# Mutating a minibinder against an Arm DNA-binding domain-containing protein

The target is an Arm DNA-binding domain-containing protein from Flavobacteriales.

Target sequence, possibly a single domain: MQTSKTFSIHFWLSAAKKKDDIAPLYARITVNGKRAEISLKRYLSVTYWDPIAKRAKPRTPNATALNAYLDQVYADLLECQKQLLSEFKLVTA

Starting binder sequence: HSRLSEELRRRKEEAVYDKVDIFLLHRLAYEVQLSLVERMLREDGISEEERRRRRERIDRGYENFLRRFERSAERLRRFLRLPQ

Here is the predicted structure of the unmutated complex.
């Protein structure tokens, strides 16, 4: 298996889908140029989101809890990616 | 022309890696969706019935992907066996 040049997971708030300044939060997974976007079924004001840090801004409502959850999801997905790559190596030999 | 033969070999390799990338992408998306349902139970207070219903839908969607993936994998195997 060729080593992937791009693998990333990040979270983004869809301002294009905002309603009354509240927008849905998504997880975007990229594997070598292919993307999947999954709604996290969580909504927050566009002014509470830091699109550069890809996290809720400090001192906004529930920011600490939300960012901790996002960190946990990110870590879990990295572990899953590591396990899947190992399984593919065993199968594709 | 040697360049054409090498290009076909490269295209076969790319097709295999694309298949692997597609599977990895869908498996990771599936894991995110499962994690989301667990968060909704703990944080948003959805019922156990709602949790089961959402998980069943997620599982069905992934199973549908796996069936399509296996069909696509068989087509790829036939392509890889074609002479250059």
């Amino acid at each position: 298996m060729q080593t992937s040049k791009t693998f990333s997971i990040h979270f983004w708030l869809s301002a294009a889908k905002k309603k009354d300044d509240i927008a849905p939060l998504y997880a975007r997974i990229t594997v070598n140029g292919k993307r999947a976007e999954i709604s996290l079924k969580r909504y927050l004001s566009v002014t509470y989101w830091d699109p550069i840090a890809k996290r809720a801004k400090p001192r906004t409502p529930n920011a600490t809890a939300l960012n901790a959850y996002l960190d946990q999801v990110y870590a879990d997905l990295l572990e899953c990616q590591k396990q899947l790559l190992s399984e593919f190596k065993l199968v594709t030999a | 022309h040697s360049r054409l033969s090498e290009e076909l070999r490269r295209r076969k390799e790319e097709a295999v890696y694309d298949k692997v990338d597609i599977f990895l992408l869908h498996r990771l998306a599936y894991e995110v969706q499962l994690s989301l349902v667990e968060r909704m139970l703990r944080e948003d207070g959805i019922s156990e019935e709602e949790r089961r219903r959402r998980r069943e839908r997620i599982d069905r969607g992934y199973e549908n992907f796996l069936r399509r993936f296996e069909r696509s994998a068989e087509r790829l195997r036939r392509f890889l066996r074609l002479p250059q």

All structures and binding outcomes here are computational predictions, and none has been measured.

## V32S and L36K

What happens if two hydrophobic residues in the binder's first helix, Val32 and Leu36, become serine and lysine? The starting design, our first template, has no reliable placement on the target, so neither has known partners.

Predicted affinity decreases, and the template stays. The variant cannot be placed reliably either, leaving no contacts to explain the result.

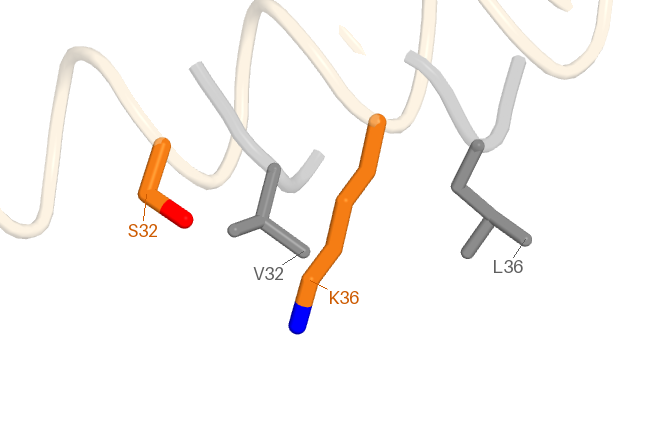
V32S and L36K, with the template overlaid on the variant's pose, old side chains gray and new ones orange; target residues, blue in close-ups, are too distant to appear. Throughout, dashed lines are the polar contacts of just the one model drawn; the text goes by what most predictions agree on, which may be fewer bonds.

## D21M and R27V

How about the opposite exchange, turning the binder's charged Asp21 and Arg27 into methionine and valine? Both lie in the first helix, without assignable contacts.

This pair also lowers predicted affinity and is dropped. The binding geometry remains uncertain, as does the cause.

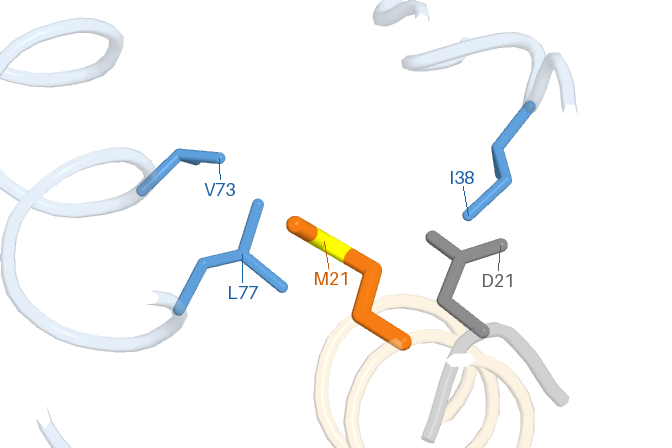
D21M, with the template overlaid on the variant's pose, beside target Ile38, Val73 and Leu77.

## L25P and D44E

Does the binder's first helix tolerate proline for Leu25 and glutamate for Asp44? Neither original residue has a dependable partner.

Predicted affinity is essentially unchanged, so the template stands. Proline usually disrupts helices, but two designs without a settled pose tell us little about tolerance.

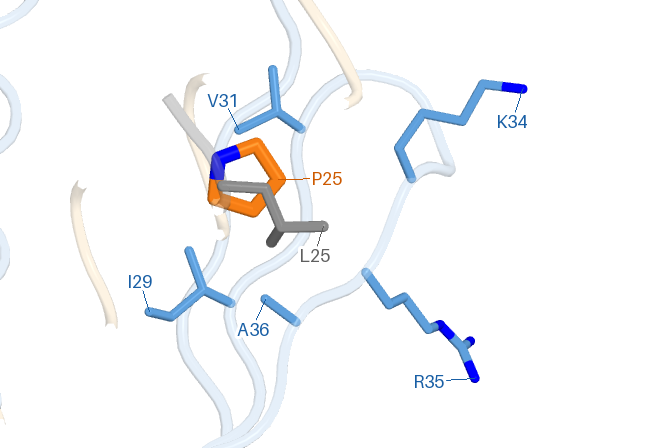
L25P with target Ile29, Val31, Lys34, Arg35 and Ala36.

## L24S and L28F

Binder Leu24 and Leu28 sit one helical turn apart, their contacts undefined. What follows when the first shrinks to serine and the second grows to phenylalanine?

The result is a decrease in predicted affinity, and both leucines stay. No convincing pose emerges to show which mutation matters.

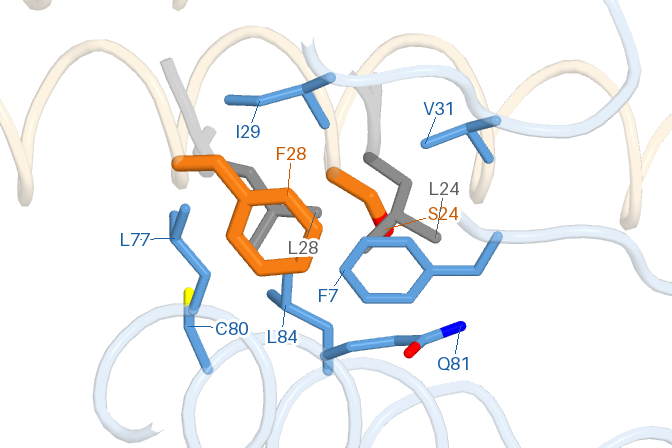
L24S and L28F with target Phe7, Ile29, Val31, Leu77 and Leu84.

## D21S and E31R

What if two acids in the binder's first helix, Asp21 and Glu31, become serine and arginine? Again, neither has established contacts.

Predicted affinity increases greatly, and this variant becomes the template. It has a defined pose: binder Ser21 hydrogen-bonds to target Asn32 and rests against Lys34, while binder Arg31 meets target Cys80 and forms a salt bridge with Glu87. A small polar group plausibly suits the Asn32 loop, and a positive charge suits the target's acidic side chains, but their contributions cannot be separated.

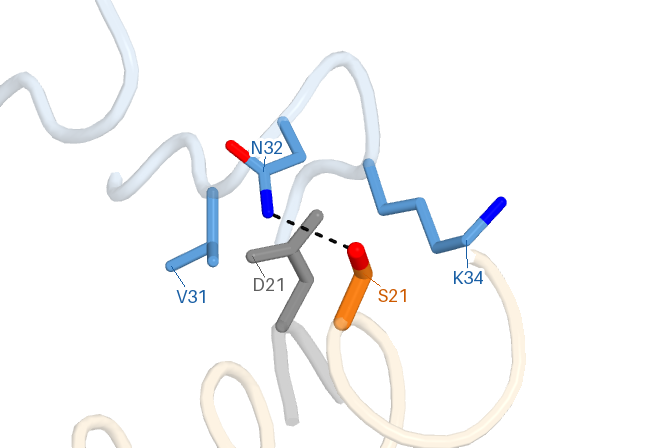
D21S with target Val31, Asn32 and Lys34.

## L41Y and R54L

Binder Leu41 makes no steady target contact, while Arg54, in the second helix, lies near the similarly charged target Lys41. What do tyrosine and leucine do in their places?

Predicted affinity decreases sharply, and the variant is discarded. The pose becomes uncertain again. Removing a repulsion ought to help, so the contacts do not explain this; perhaps the binder's own fold is disturbed.

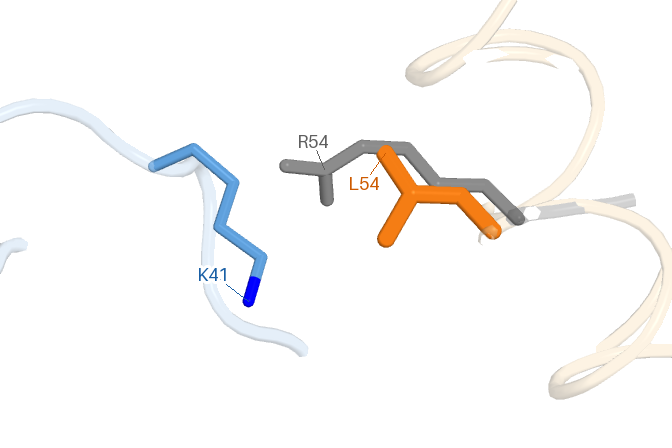
R54L with target Lys41.

## E13W and R39H

In the binder's first helix, Glu13 has no lasting partner, whereas Arg39 lies against target Tyr69, hydrogen-bonds to Gln72 and pairs with Asp76. How do tryptophan and histidine compare?

Predicted affinity holds about level, and the template is retained. Binder Trp13 finds no steady partner, His39 touches target Arg42 and Tyr69, and binder Leu36 gains target Lys41. This packing, plus the loss of the close approach between binder Arg54 and that lysine, may offset the missing polar bonds.

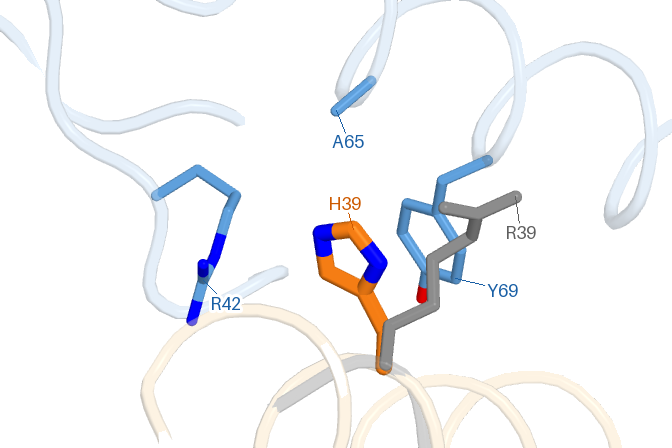
R39H, with the template overlaid on the variant's pose, beside target Arg42, Ala65 and Tyr69.

## F23I and L24S

Binder Phe23 has no consistent contact, while its neighbor Leu24 leans on Leu84 and Phe88 in a target helix. What comes of substituting isoleucine and serine?

A large decrease in predicted affinity rules this variant out. The binder no longer docks in a dependable way. Serine probably leaves the hydrophobic patch uncovered, although F23I could share responsibility.

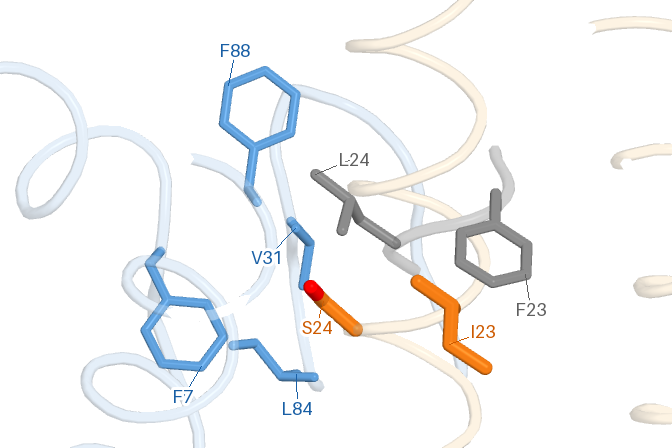
F23I and L24S with target Phe7, Val31, Leu84 and Phe88.

## Y17Q and L36I

Along the binder's first helix, Tyr17 hydrogen-bonds to target Asn32, and Leu36 touches target Leu40 and Val73. Where do glutamine and isoleucine take us?

Predicted affinity increases, and both mutations enter the template. Binder Gln17 has no steady contact, while Ile36 lies against target loop residues Leu40 and Lys41. Binder Arg39 trades its hydrogen bond to target Gln72 for one to the Leu40 backbone, binder Ser35 bonds to target Tyr69, and binder Leu24 reaches target Val31. Better seating against the loop may explain the gain, though neither mutation is tested alone.

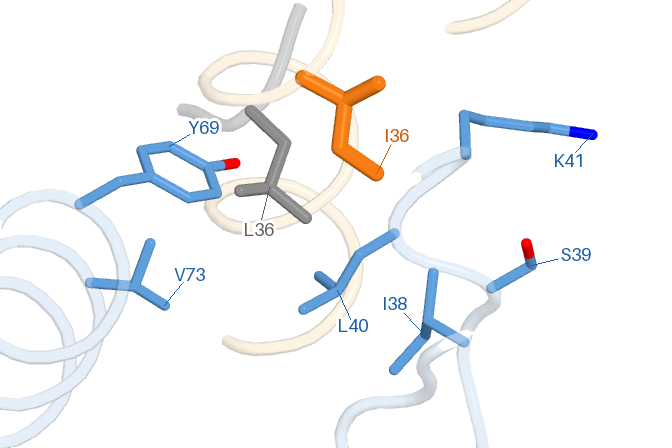
L36I with target Ile38, Leu40, Lys41, Tyr69 and Val73.

## I22R and R39K

Binder Ile22 touches target Lys34. Binder Arg39 now hydrogen-bonds to target Tyr69 and the backbone of Leu40 and Lys41, close to the target's Arg42. What if position 22 becomes arginine and position 39 lysine?

Predicted affinity falls steeply, leaving the template as it is. Binder Lys39 stays beside target Arg42 and Tyr69 but makes none of those hydrogen bonds, and binder Arg22 brings positive charge against target Lys34. Either could hurt, despite a new salt bridge from binder Asp44 to target Arg42. Since histidine is tolerated at 39 in the earlier template, any need for arginine may depend on this seating.

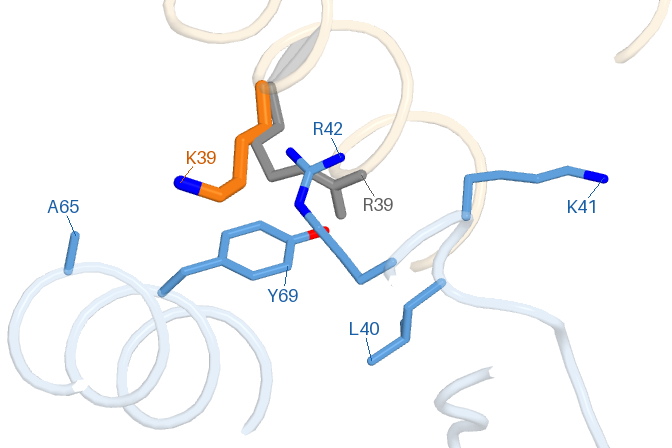
R39K with target Leu40, Lys41, Arg42 and Tyr69.

## L24M and L25V

Binder Leu24 contacts target Val31, Gln81 and Leu84, and binder Leu25 covers target strand residues Ile29, Val31, Lys34, Arg35 and Ala36. Does it matter if they become methionine and valine, both still hydrophobic?

It does: predicted affinity increases, and the variant takes over as template. Met24 gives up target Gln81 but adds Leu85 and Phe88, while Val25 keeps every partner except Ile29. Binder Leu28 also gains target Leu84, and binder Arg31 shifts from target Cys80 to Leu77. Methionine's flexible reach probably suits the hydrophobic patch, though valine may contribute too.

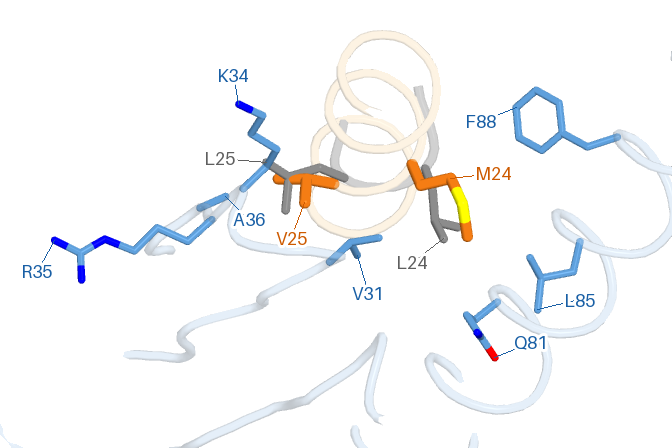
L24M and L25V with target Val31, Lys34, Ala36, Leu85 and Phe88.

## E14K and S35I

What is the effect of lysine at binder Glu14, which has no regular partner, and isoleucine at binder Ser35, which hydrogen-bonds to target Tyr69?

Predicted affinity decreases, so neither is kept. Binder Lys14 remains unengaged, and Ile35 sits against target Asp76, which loses its salt bridge to binder Arg31. The Tyr69 bond disappears too. A nonpolar side chain seems poorly matched to this polar spot.

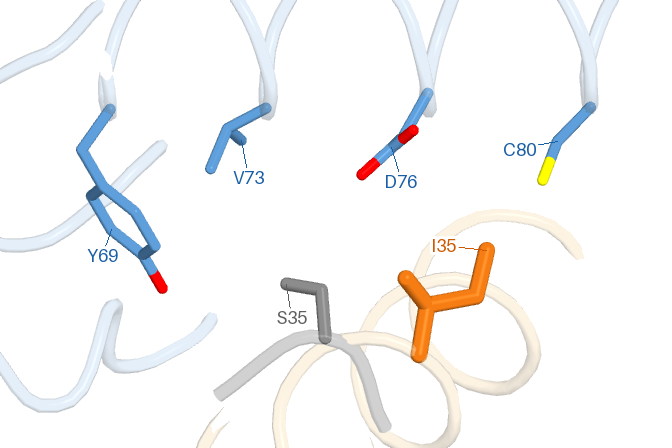
S35I with target Tyr69, Val73, Asp76 and Cys80.

## V25A and R54L

Binder Val25 spans target Val31, Lys34, Arg35 and Ala36, while binder Arg54 now has no steady contact. How does a variant with alanine and leucine fare?

Its predicted affinity is far lower, and it is set aside. Ala25 reaches only target Val31, Leu54 merely grazes target Lys41, and binder Arg31 and Ser35 lose their polar bonds. Alanine is probably too small to cover the strands. However, both variants carrying R54L suffer large decreases, so alanine cannot take all the blame.

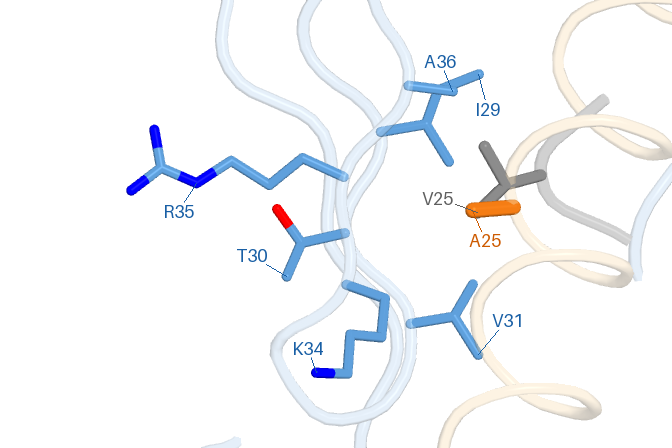
V25A with target Ile29, Val31, Lys34, Arg35 and Ala36.

## V20I and L28I

Binder Val20 touches target Phe88, and binder Leu28 nestles between the target's strands and helix, against Phe7, Ile29, Leu77, Cys80, Gln81 and Leu84. What if both become isoleucine?

The template stays, because predicted affinity decreases. Ile20 loses target Phe88, Ile28 loses target Leu77, and the polar bonds of binder Arg31 and Ser35 vanish. Branching nearer the backbone may fit the pocket less well, though position 20 is another possible cause.

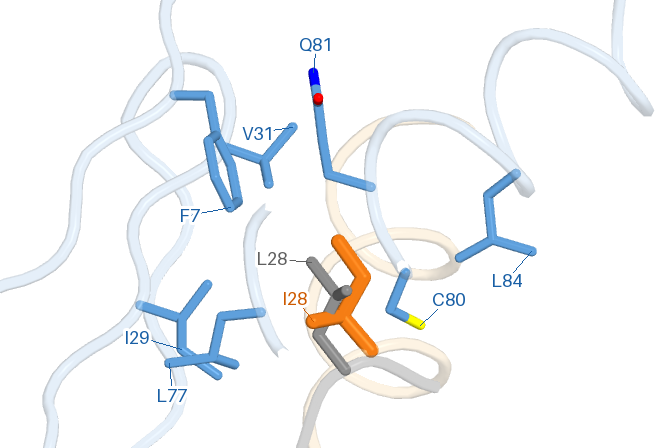
L28I with target Phe7, Ile29, Leu77, Cys80, Gln81 and Leu84.

## L28I and Q33D

And if isoleucine replaces binder Leu28 in that same pocket, but this time with aspartate for binder Gln33, which only brushes target Ile38?

Again predicted affinity decreases, and the variant is dropped. Asp33 remains marginal, while Ile28 loses target Phe7, Ile29 and Leu77. Binder Arg31 and Ser35 also lose their polar bonds. Reduced pocket contact in both L28I variants suggests that leucine's shape matters, although each carries a second mutation.

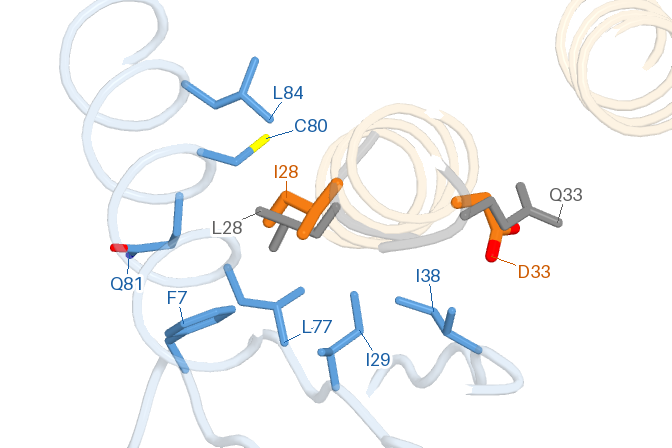
L28I and Q33D with target Phe7, Ile29, Ile38, Leu77 and Leu84.

## S21P and M24L

Binder Ser21 hydrogen-bonds to target Asn32 and touches Val31 and Lys34; binder Met24 contacts target Val31, Leu84, Leu85 and Phe88. What happens with proline at 21 and leucine restored at 24?

Predicted affinity goes down, and the template is kept. Pro21 touches target Asn32 without hydrogen-bonding, and Leu24 misses target Leu85 and Phe88. This fits a role for methionine's reach, but proline's missing hydroxyl or strain on the helix could also account for it.

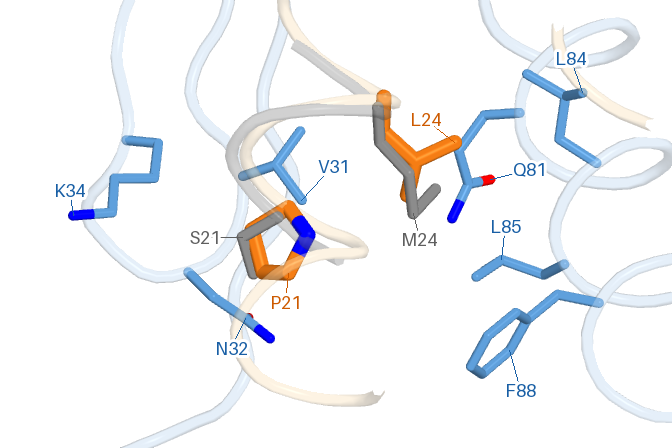
S21P and M24L with target Val31, Asn32, Lys34, Leu84, Leu85 and Phe88.

## The resulting design and what the target favors

The best design carries Y17Q, D21S, L24M, L25V, E31R and L36I. It has a confidently modelled interface and far higher predicted affinity than the start.

Final binder sequence: HSRLSEELRRRKEEAVQDKVSIFMVHRLAYRVQLSIVERMLREDGISEEERRRRRERIDRGYENFLRRFERSAERLRRFLRLPQ

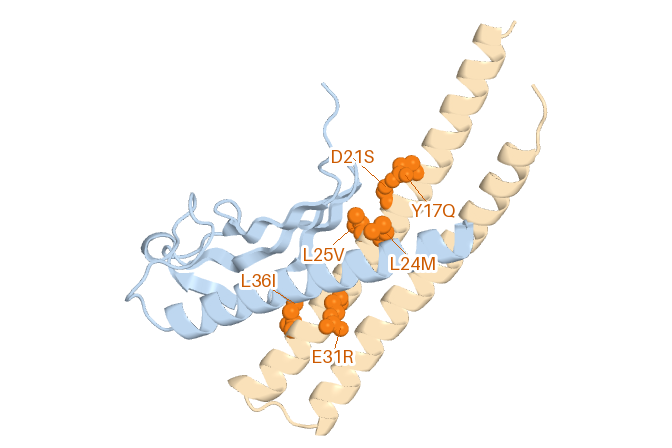
The whole final complex, with the target pale blue, the binder pale orange and side chains that differ from the start as orange spheres.

What, then, does this target want? The predictions favor one long helix with a hydrophobic center, although paired mutations make each preference an inference. Binder position 28 suits leucine, filling the pocket around target Phe7, Ile29 and Leu77. Position 24 suits methionine, reaching target Leu85 and Phe88. Position 25 appears to need at least valine's bulk against the strands, and isoleucine at 36 fits the target's Leu40 and Lys41 loop.

Around that center, the predictions favor matched polar partners: binder Ser21 with target Asn32, binder Arg31 with target Asp76, binder Ser35 with target Tyr69, and binder Arg39 with the loop backbone. The binder's acids complete the modelled interface, with Asp18 meeting target Lys34, and Glu43 and Asp44 meeting target Arg42.

The predictions disfavor variants with serine at 24, alanine at 25, isoleucine at 28 or 35, proline at 21, or arginine at 22 together with lysine at 39. They also caution against leucine at 54, even though that position lies at the fringe of the interface.